User: The target is the cyclic di-GMP phosphodiesterase response regulator RpfG from Clostridia, possibly just one domain of it.

Target sequence: MLWNLTLALFYVLLARDRVTAIHCKNVAKYAAAIGNVLGLSPEEIKEVYIASLLHDVGKIGLPDRLLKTTRKYTRWEKQMVQQHVVIGRNLLASLGFSKAIVDGVYYHHERYDGMGYIKGLIGDQIPLFGRIIAIADTFDALTSKRPYRDPLPVHQAIGILKDSNGQFDPELLKCFLQSVELLRIDVR

Starting minibinder sequence: MKKKKYSLAIALAIVAAREAKKSGFFKEDLADFIIDAADKYKDEPDRTFTLDEVQKMYEEFLKRR

Folding the sequences together gives this model.
């Protein structure tokens, strides 16, 4: 039931923005790996996978011009793009996804140091799935081809994550680094 | 009473979610419909749809299969 709903939404995202959909699929893999090292139950791992797969689903409600631009966003455009977490939360909540999944989507751009969006939550105020997805999302953004940046070698991306100065939950970052070894992610 | 209008992507998401709930599994026809509808209106990004319009589009898509 929930998986069928997830696939329907993922296909809508794929049809709208293939690059974002592929990104979300990668993030789901990394988030599940963090969950496994952290010791989440099988059900919790399923839920963080779903939250990660759909974390950018709210982008389907943004104008094409914002999704396709390669230039630097203005302040106004940044605020509009930030609304994808609100759109995603509202869509998933209306469709009956669990609070954990909805919160993962809504809070995945919060920073552990409190400098993120939409609420500016600090530390463990950020729901667990939001903290997990933040790491997985950033790693894929660094290692995958983007319109505005070439991908980095895994080794360099790991260095950037380690040097983030409070952006990520340090316990979950340790779990991710362990998962890199277990997944045999290329560190070149 | 006015029927609410949505972007195609949001209307597709709602209609596809409803169809997936009804069947109990994700149908290949639903995936094909989503891709076909998105491609059909790719050059009209500002066009809006009611849920009934998108539901009817899906029903007509199934008749052609």
């Amino acid at each position: 039931m929930l998986w069928n709903l997830t696939l329907a939404l993922f296909y809508v995202l794929l049809a709208r923005d293939r690059v974002t959909a592929i990104h979300c699929k990668n993030v789901a893999k990394y988030a599940a790996a963090i969950g496994n090292v952290l010791g989440l139950s099988p059900e919790e791992i399923k839920e963080v996978y779903i939250a990660s797969l759909l974390h950018d689903v709210g982008k389907i409600g943004l104008p094409d011009r914002l999704l396709k631009t390669t230039r630097k966003y203005t302040r106004w455009e940044k605020q509009m793009v930030q609304q994808h977490v609100v759109i995603g939360r509202n869509l998933l909540a209306s469709l009956g996804f669990s609070k954990a999944i909805v919160d993962g989507v809504y809070y995945h751009h919060e920073r552990y140091d409190g400098m993120g969006y939409i609420k500016g939550l600090i530390g463990d105020q950020i729901p667990l799935f939001g903290r997990i997805i933040a790491i997985a999302d950033t790693f894929d953004a660094l290692t995958s081809k983007r319109p505005y940046r070439d991908p980095l070698p895994v080794h360099q991306a790991i260095g950037i994550l380690k040097d983030s100065n409070g952006q990520f939950d340090p316990e979950l970052l340790k779990c991710f680094l362990q998962s890199v070894e277990l997944l045999r992610i290329d560190v070149r | 009473m006015k029927k609410k209008k949505y972007s195609l992507a949001i209307a597709l998401a709602i209609v596809a979610a409803r169809e997936a709930k009804k069947s109990g599994f994700f149908k290949e026809d639903l995936a094909d419909f989503i891709i076909d509808a998105a491609d059909k209106y790719k050059d009209e990004p500002d066009r809006t749809f009611t849920l009934d319009e998108v539901q009817k589009m899906y029903e007509e898509f199934l008749k052609r299969r």

Advisor: All structures and binding outcomes here are computed predictions, not laboratory measurements.

User: If the binder carries the substitution alanine 38 to valine, does its predicted binding get stronger?

Advisor: Yes, it is predicted to get stronger. The starting design has no reliable placement on the target, whereas this one settles into position with Val38, in the binder's second helix, resting against the target's Ala15. Valine's extra methyl groups probably help it reach that small nonpolar neighbor. This design becomes the baseline.

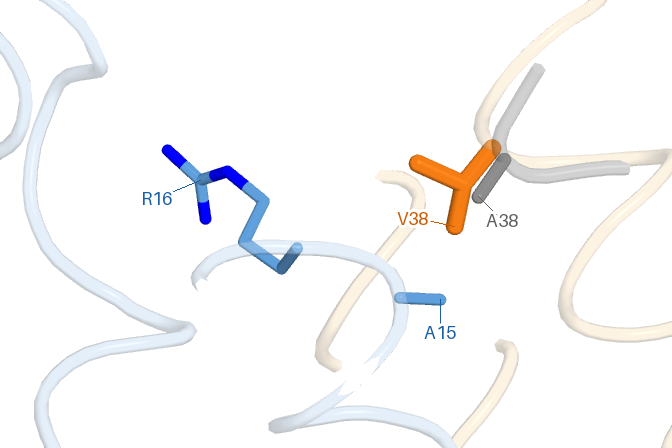
Alanine 38 to valine beside target Ala15 and Arg16, with the old side chain gray, the new one orange and target residues blue. In every panel, a dashed line is a polar contact in that particular model; the description keeps to bonds found in a majority of the models.

User: Suppose I say that alanine 17 to phenylalanine impairs recognition of the target. True?

Advisor: True, predicted recognition is severely impaired. Ala17, in the binder's first helix, lies against the target's Leu95, and with phenylalanine there the complex has no dependable arrangement. The ring suits a leucine chemically but is probably too large for the space. Alanine stays.

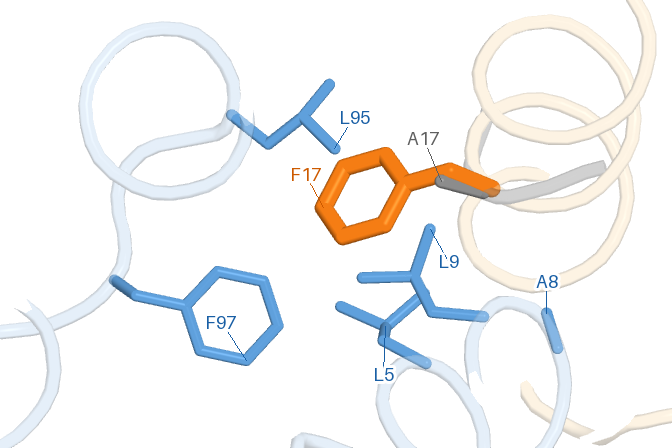
Alanine 17 to phenylalanine, with target Leu5, Ala8, Leu9, Leu95 and Phe97.

User: Hypothetically, would methionine 57 to alanine make the binder worse or better?

Advisor: Worse, according to the prediction. Neither residue makes lasting contact with the target from this position in the third helix, so the contacts don't explain the loss. Methionine may support the binder's own fold, and the baseline keeps it.

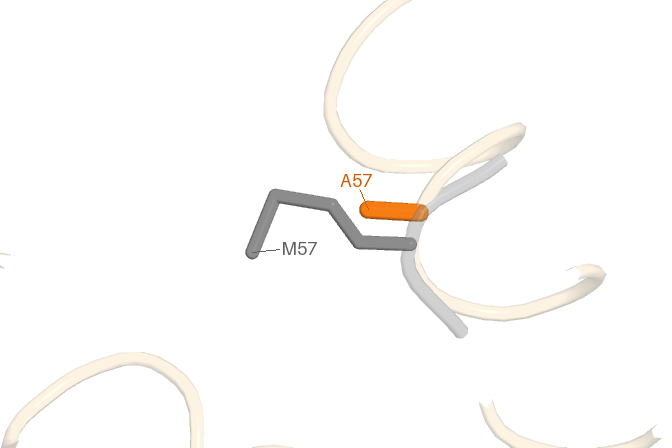
Methionine 57 to alanine, with no target residue near enough to draw.

User: Does alanine 31 to tyrosine strengthen binding in the next round?

Advisor: No, predicted binding weakens instead. Ala31, in the second helix, sits against the target's Tyr11, and tyrosine meets that same residue without finding another partner. Aromatic rings can pair well, but here the added bulk may be harder to accommodate than a methyl group. The substitution is dropped.

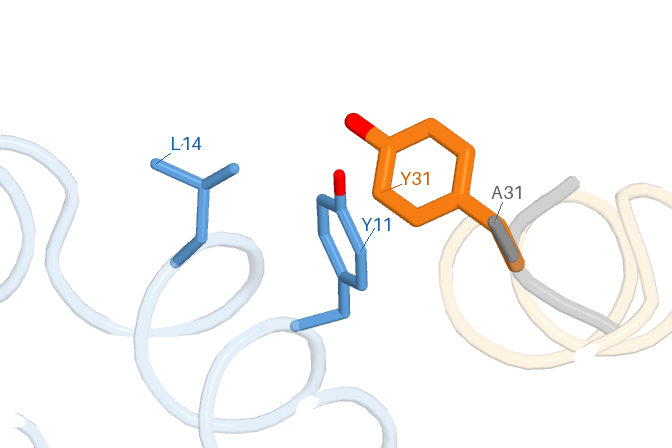
Alanine 31 to tyrosine, with target Tyr11 and Leu14.

User: Alanine 13 to arginine would impair recognition. Is that true?

Advisor: True, it is expected to suffer. Ala13, in the first helix, only grazes the target's Leu9, Val12, Ile60 and Leu91. With arginine, the binder adopts a different pose in which the new side chain brushes Asn4 and Ala8. A long, charged residue probably cannot fit into the original hydrophobic surroundings. The baseline is unchanged.

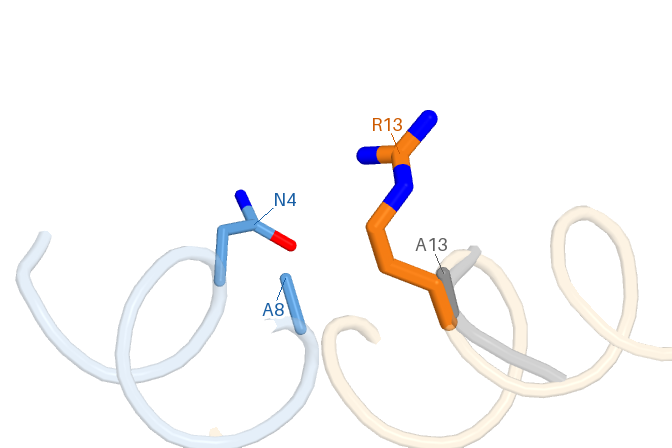
Alanine 13 to arginine, with the old binder superimposed on the new pose and target Asn4 and Ala8 drawn.

User: Would alanine 13 to tyrosine be worse or better?

Advisor: Much worse, by prediction. Alanine's light contact with that hydrophobic cluster gives way to a binder that cannot be placed with confidence. Since both an uncharged ring and a charged chain fare poorly, size is the likely shared problem: a loosely touching alanine need not have room for a large replacement. Ala13 remains.

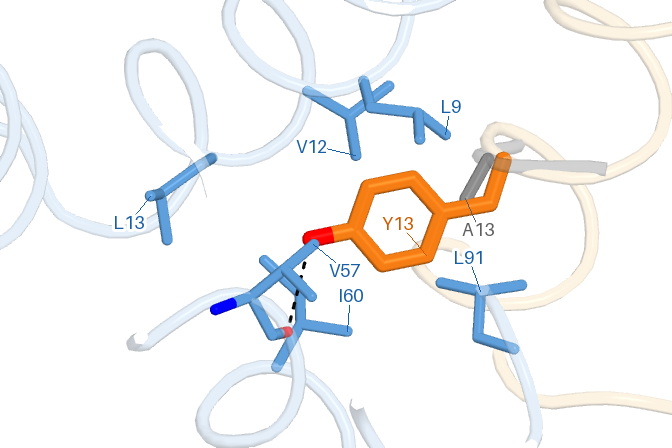
Alanine 13 to tyrosine, with target Leu9, Val12, Leu13, Val57, Ile60 and Leu91.

User: With isoleucine 34 to arginine, does binding get stronger?

Advisor: No, modelled binding weakens sharply. Ile34, in the binder's second helix, nestles against the target's Tyr11 and Val12, while the arginine variant has no well-defined pose. The swap likely removes a close hydrophobic fit and puts a charge where it is costly to bury. Isoleucine is retained.

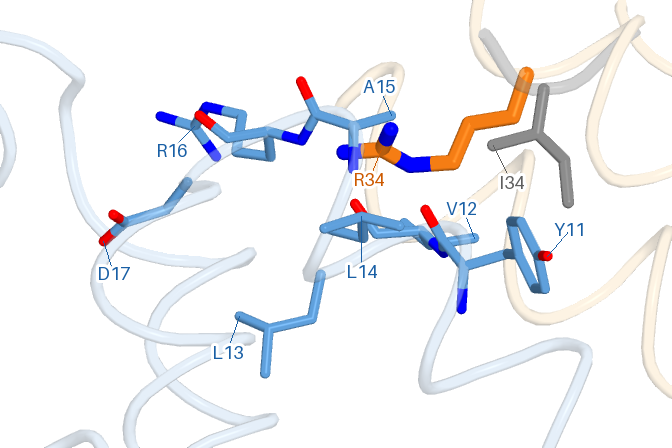
Isoleucine 34 to arginine, with the variant overlaid on the earlier design's pose and target Tyr11 through Asp17 drawn.

User: True or false: isoleucine 34 to valine impairs recognition.

Advisor: True, predicted recognition falls, though less than with arginine. Valine is also branched and nonpolar, just one carbon smaller, yet the binder's placement again becomes uncertain. This suggests that packing against the target's Tyr11 and Val12 takes isoleucine's full reach as well as its hydrophobicity. The baseline keeps Ile34.

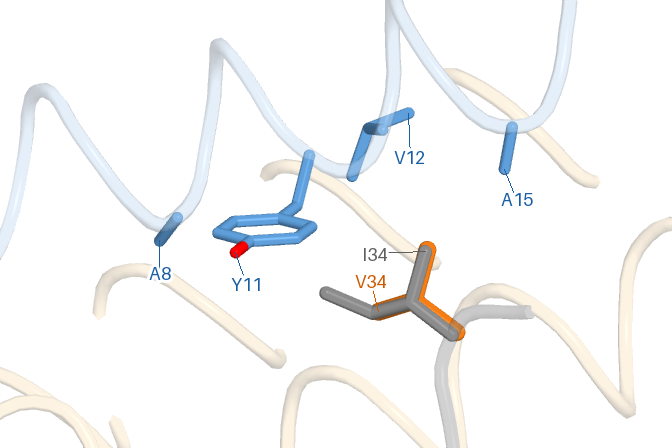
Isoleucine 34 to valine, with target Ala8, Tyr11, Val12 and Ala15.

User: Would alanine 20 to valine make the binder worse or better?

Advisor: Much better, in the prediction. Ala20, in the first helix, contacts the target's Asn4, and valine keeps that contact while also reaching Leu5. Elsewhere, the binder's Lys21 gains a hydrogen bond to the backbone of target Leu95, its Phe26 meets target Asn4, and its Pro45 meets target Asp64. A modest increase in nonpolar volume seems to fill a gap and seat the whole binder more snugly. Val20 joins Val38 in the new baseline.

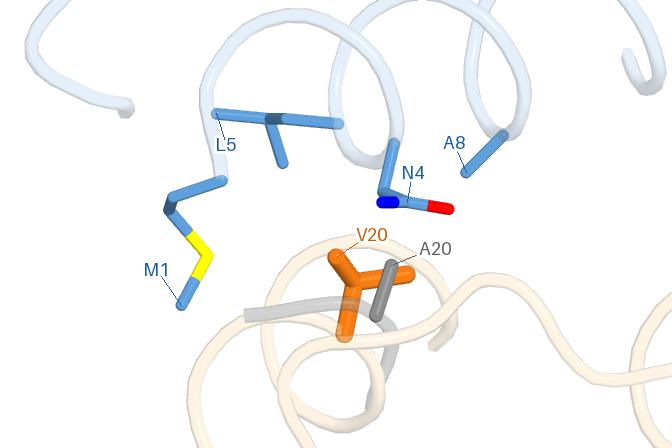
Alanine 20 to valine, with target Met1, Asn4, Leu5 and Ala8.

User: If this round brings alanine 17 to leucine, does binding get stronger?

Advisor: No, it is predicted to become far weaker. Leucine adds the target's Leu5 and Leu9 to alanine's contact with Leu95, and the binder's Ala13 now presses on target Val12. However, the binder's Leu12 loses its contact with Val12, and Lys21 loses its hydrogen bond to the Leu95 backbone. As with phenylalanine, the side chain is probably too big, here gaining local contacts by shifting the helix. Ala17 stays.

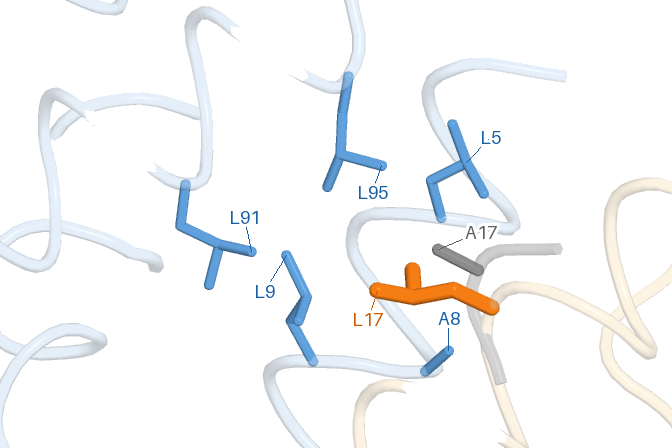
Alanine 17 to leucine, with target Leu5, Ala8, Leu9, Leu91 and Leu95.

User: Glycine 24 to leucine impairs recognition. True?

Advisor: True, computed recognition declines. Gly24 lies in a binder loop and hydrogen-bonds through its backbone to the target's Asn4. Leucine preserves that bond and adds contact with target Met1, so lost contacts aren't the explanation. The loop may need a backbone shape that glycine adopts more easily. Glycine is kept.

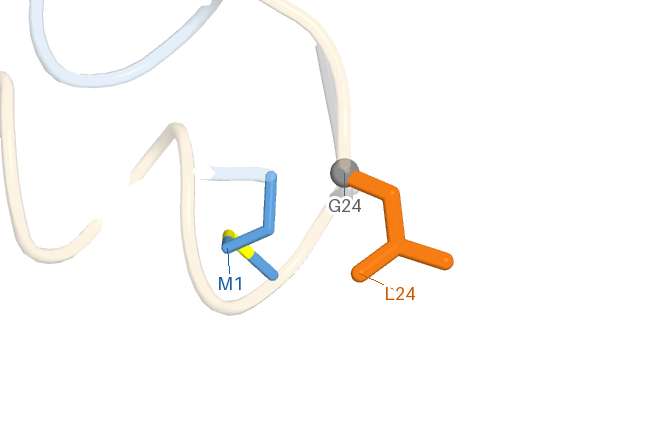
Glycine 24 to leucine, with target Met1.

User: Hypothetically, is alanine 9 to glutamate worse or better for binding?

Advisor: Worse, as modelled. Ala9, in the first helix, rests on the target's Ile60. Glutamate still does, and it also reaches Val12 and Arg16, forming a salt bridge with the latter. Drawing a carboxylate out of water beside nonpolar residues may cost more than the salt bridge returns. The baseline stands.

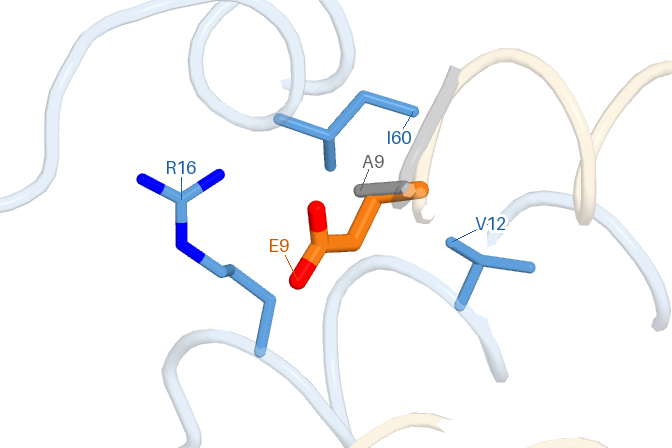
Alanine 9 to glutamate, with target Val12, Arg16 and Ile60.

User: Does isoleucine 10 to proline make binding stronger?

Advisor: No, it is expected to weaken. The binder's Ile10 covers the target's Ile60 and Gly61, whereas proline reaches only Ile60, although binder Ala13 gains firmer contact with target Val12. Proline also lacks the backbone hydrogen that helices use for bonding, so both reduced coverage and strain in the first helix could contribute. Ile10 stays.

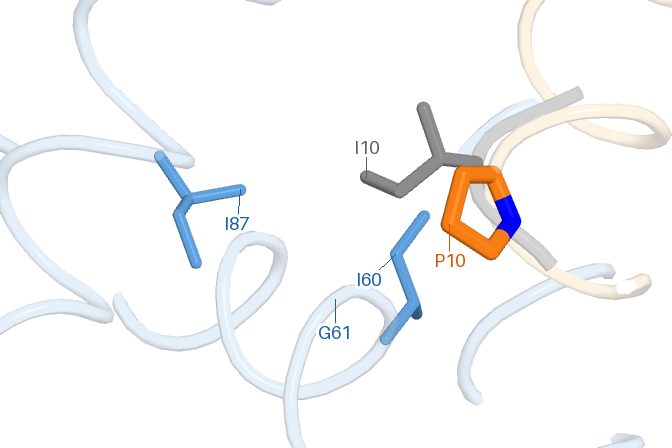
Isoleucine 10 to proline, with target Ile60, Gly61 and Ile87.

User: Isoleucine 35 to phenylalanine would impair recognition. Is that so?

Advisor: Not so, predicted recognition improves. Ile35, in the second helix, touches the target's Tyr11, and phenylalanine extends that contact across Leu14 and Ala15. The broad ring apparently has room here to cover hydrophobic surface that isoleucine leaves unused. Phe35 is carried into the baseline alongside Val20 and Val38.

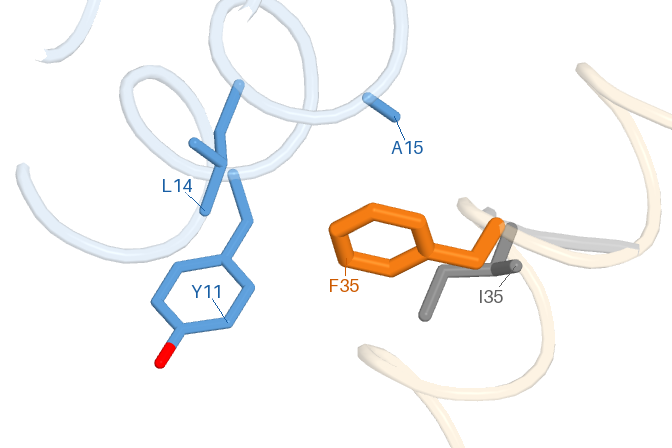
Isoleucine 35 to phenylalanine, with target Tyr11, Leu14 and Ala15.

User: Would alanine 17 to arginine make the binder worse or better?

Advisor: Far worse, in the prediction. The baseline has the binder's Ala17 against the target's Leu95, but with arginine no trustworthy pose emerges. Charge may add to the difficulty, though the large losses with phenylalanine and leucine point to limited space as the common cause. The substitution is not kept.

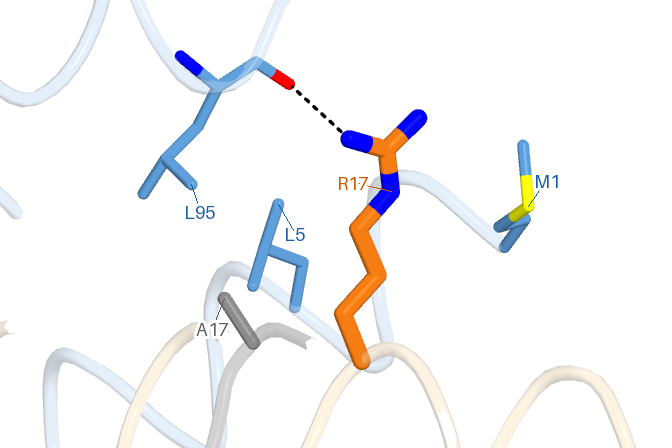
Alanine 17 to arginine, with target Met1, Leu5 and Leu95.

User: Which design comes out best overall?

Advisor: The one combining alanine 38 to valine, alanine 20 to valine and isoleucine 35 to phenylalanine. It is predicted to bind far better than the start, and its interface is modelled with confidence.

Its sequence is: MKKKKYSLAIALAIVAAREVKKSGFFKEDLADFIFDAVDKYKDEPDRTFTLDEVQKMYEEFLKRR

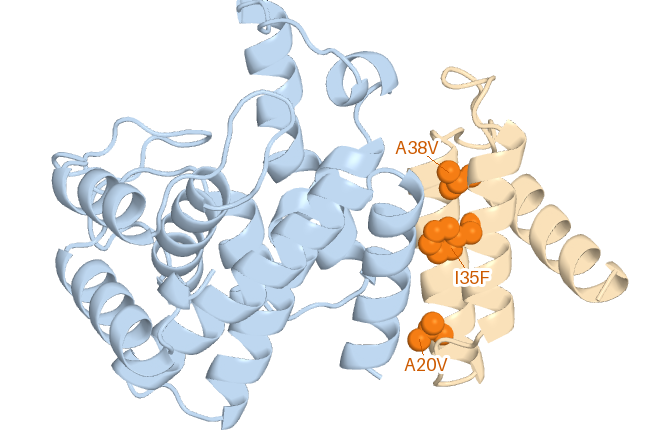
The whole final complex, with the target pale blue, the binder pale orange and side chains that differ from the start as orange spheres.

User: What does this target want from a binder?

Advisor: The predictions favor closely fitted nonpolar side chains on a largely helical, hydrophobic face. In the binder's first helix, Ala9 and Ile10 cover target Ile60, with Ile10 also reaching Gly61. Binder Leu12 meets target Val12, Ala17 meets Leu95, and Val20 meets Asn4 and Leu5. In the second helix, binder Ala31, Ile34 and Phe35 gather around target Tyr11, with Ile34 extending to Val12, Phe35 to Leu14 and Ala15, and Val38 also resting on Ala15.

Between these stretches, binder Lys21 lies against target Leu5 and hydrogen-bonds to the Leu95 backbone. The loop residues Gly24 and Phe26 bond through their backbones to target Asn4, and Phe26 also packs against Asn4, Leu7, Ala8 and Tyr11.

The favored binder has compact, branched side chains at 20 and 38, an aromatic ring at 35, isoleucine at 10 and 34, alanine at 9, 13, 17 and 31, and glycine at 24. It also keeps Met57, away from the interface. The predictions argue against bulk at 13, 17, 24 and 31, charge at 9 and 34, a shorter side chain at 34, and proline at 10. Added contacts appear to help only where the side chain suits its surroundings and leaves the rest of the interface well seated.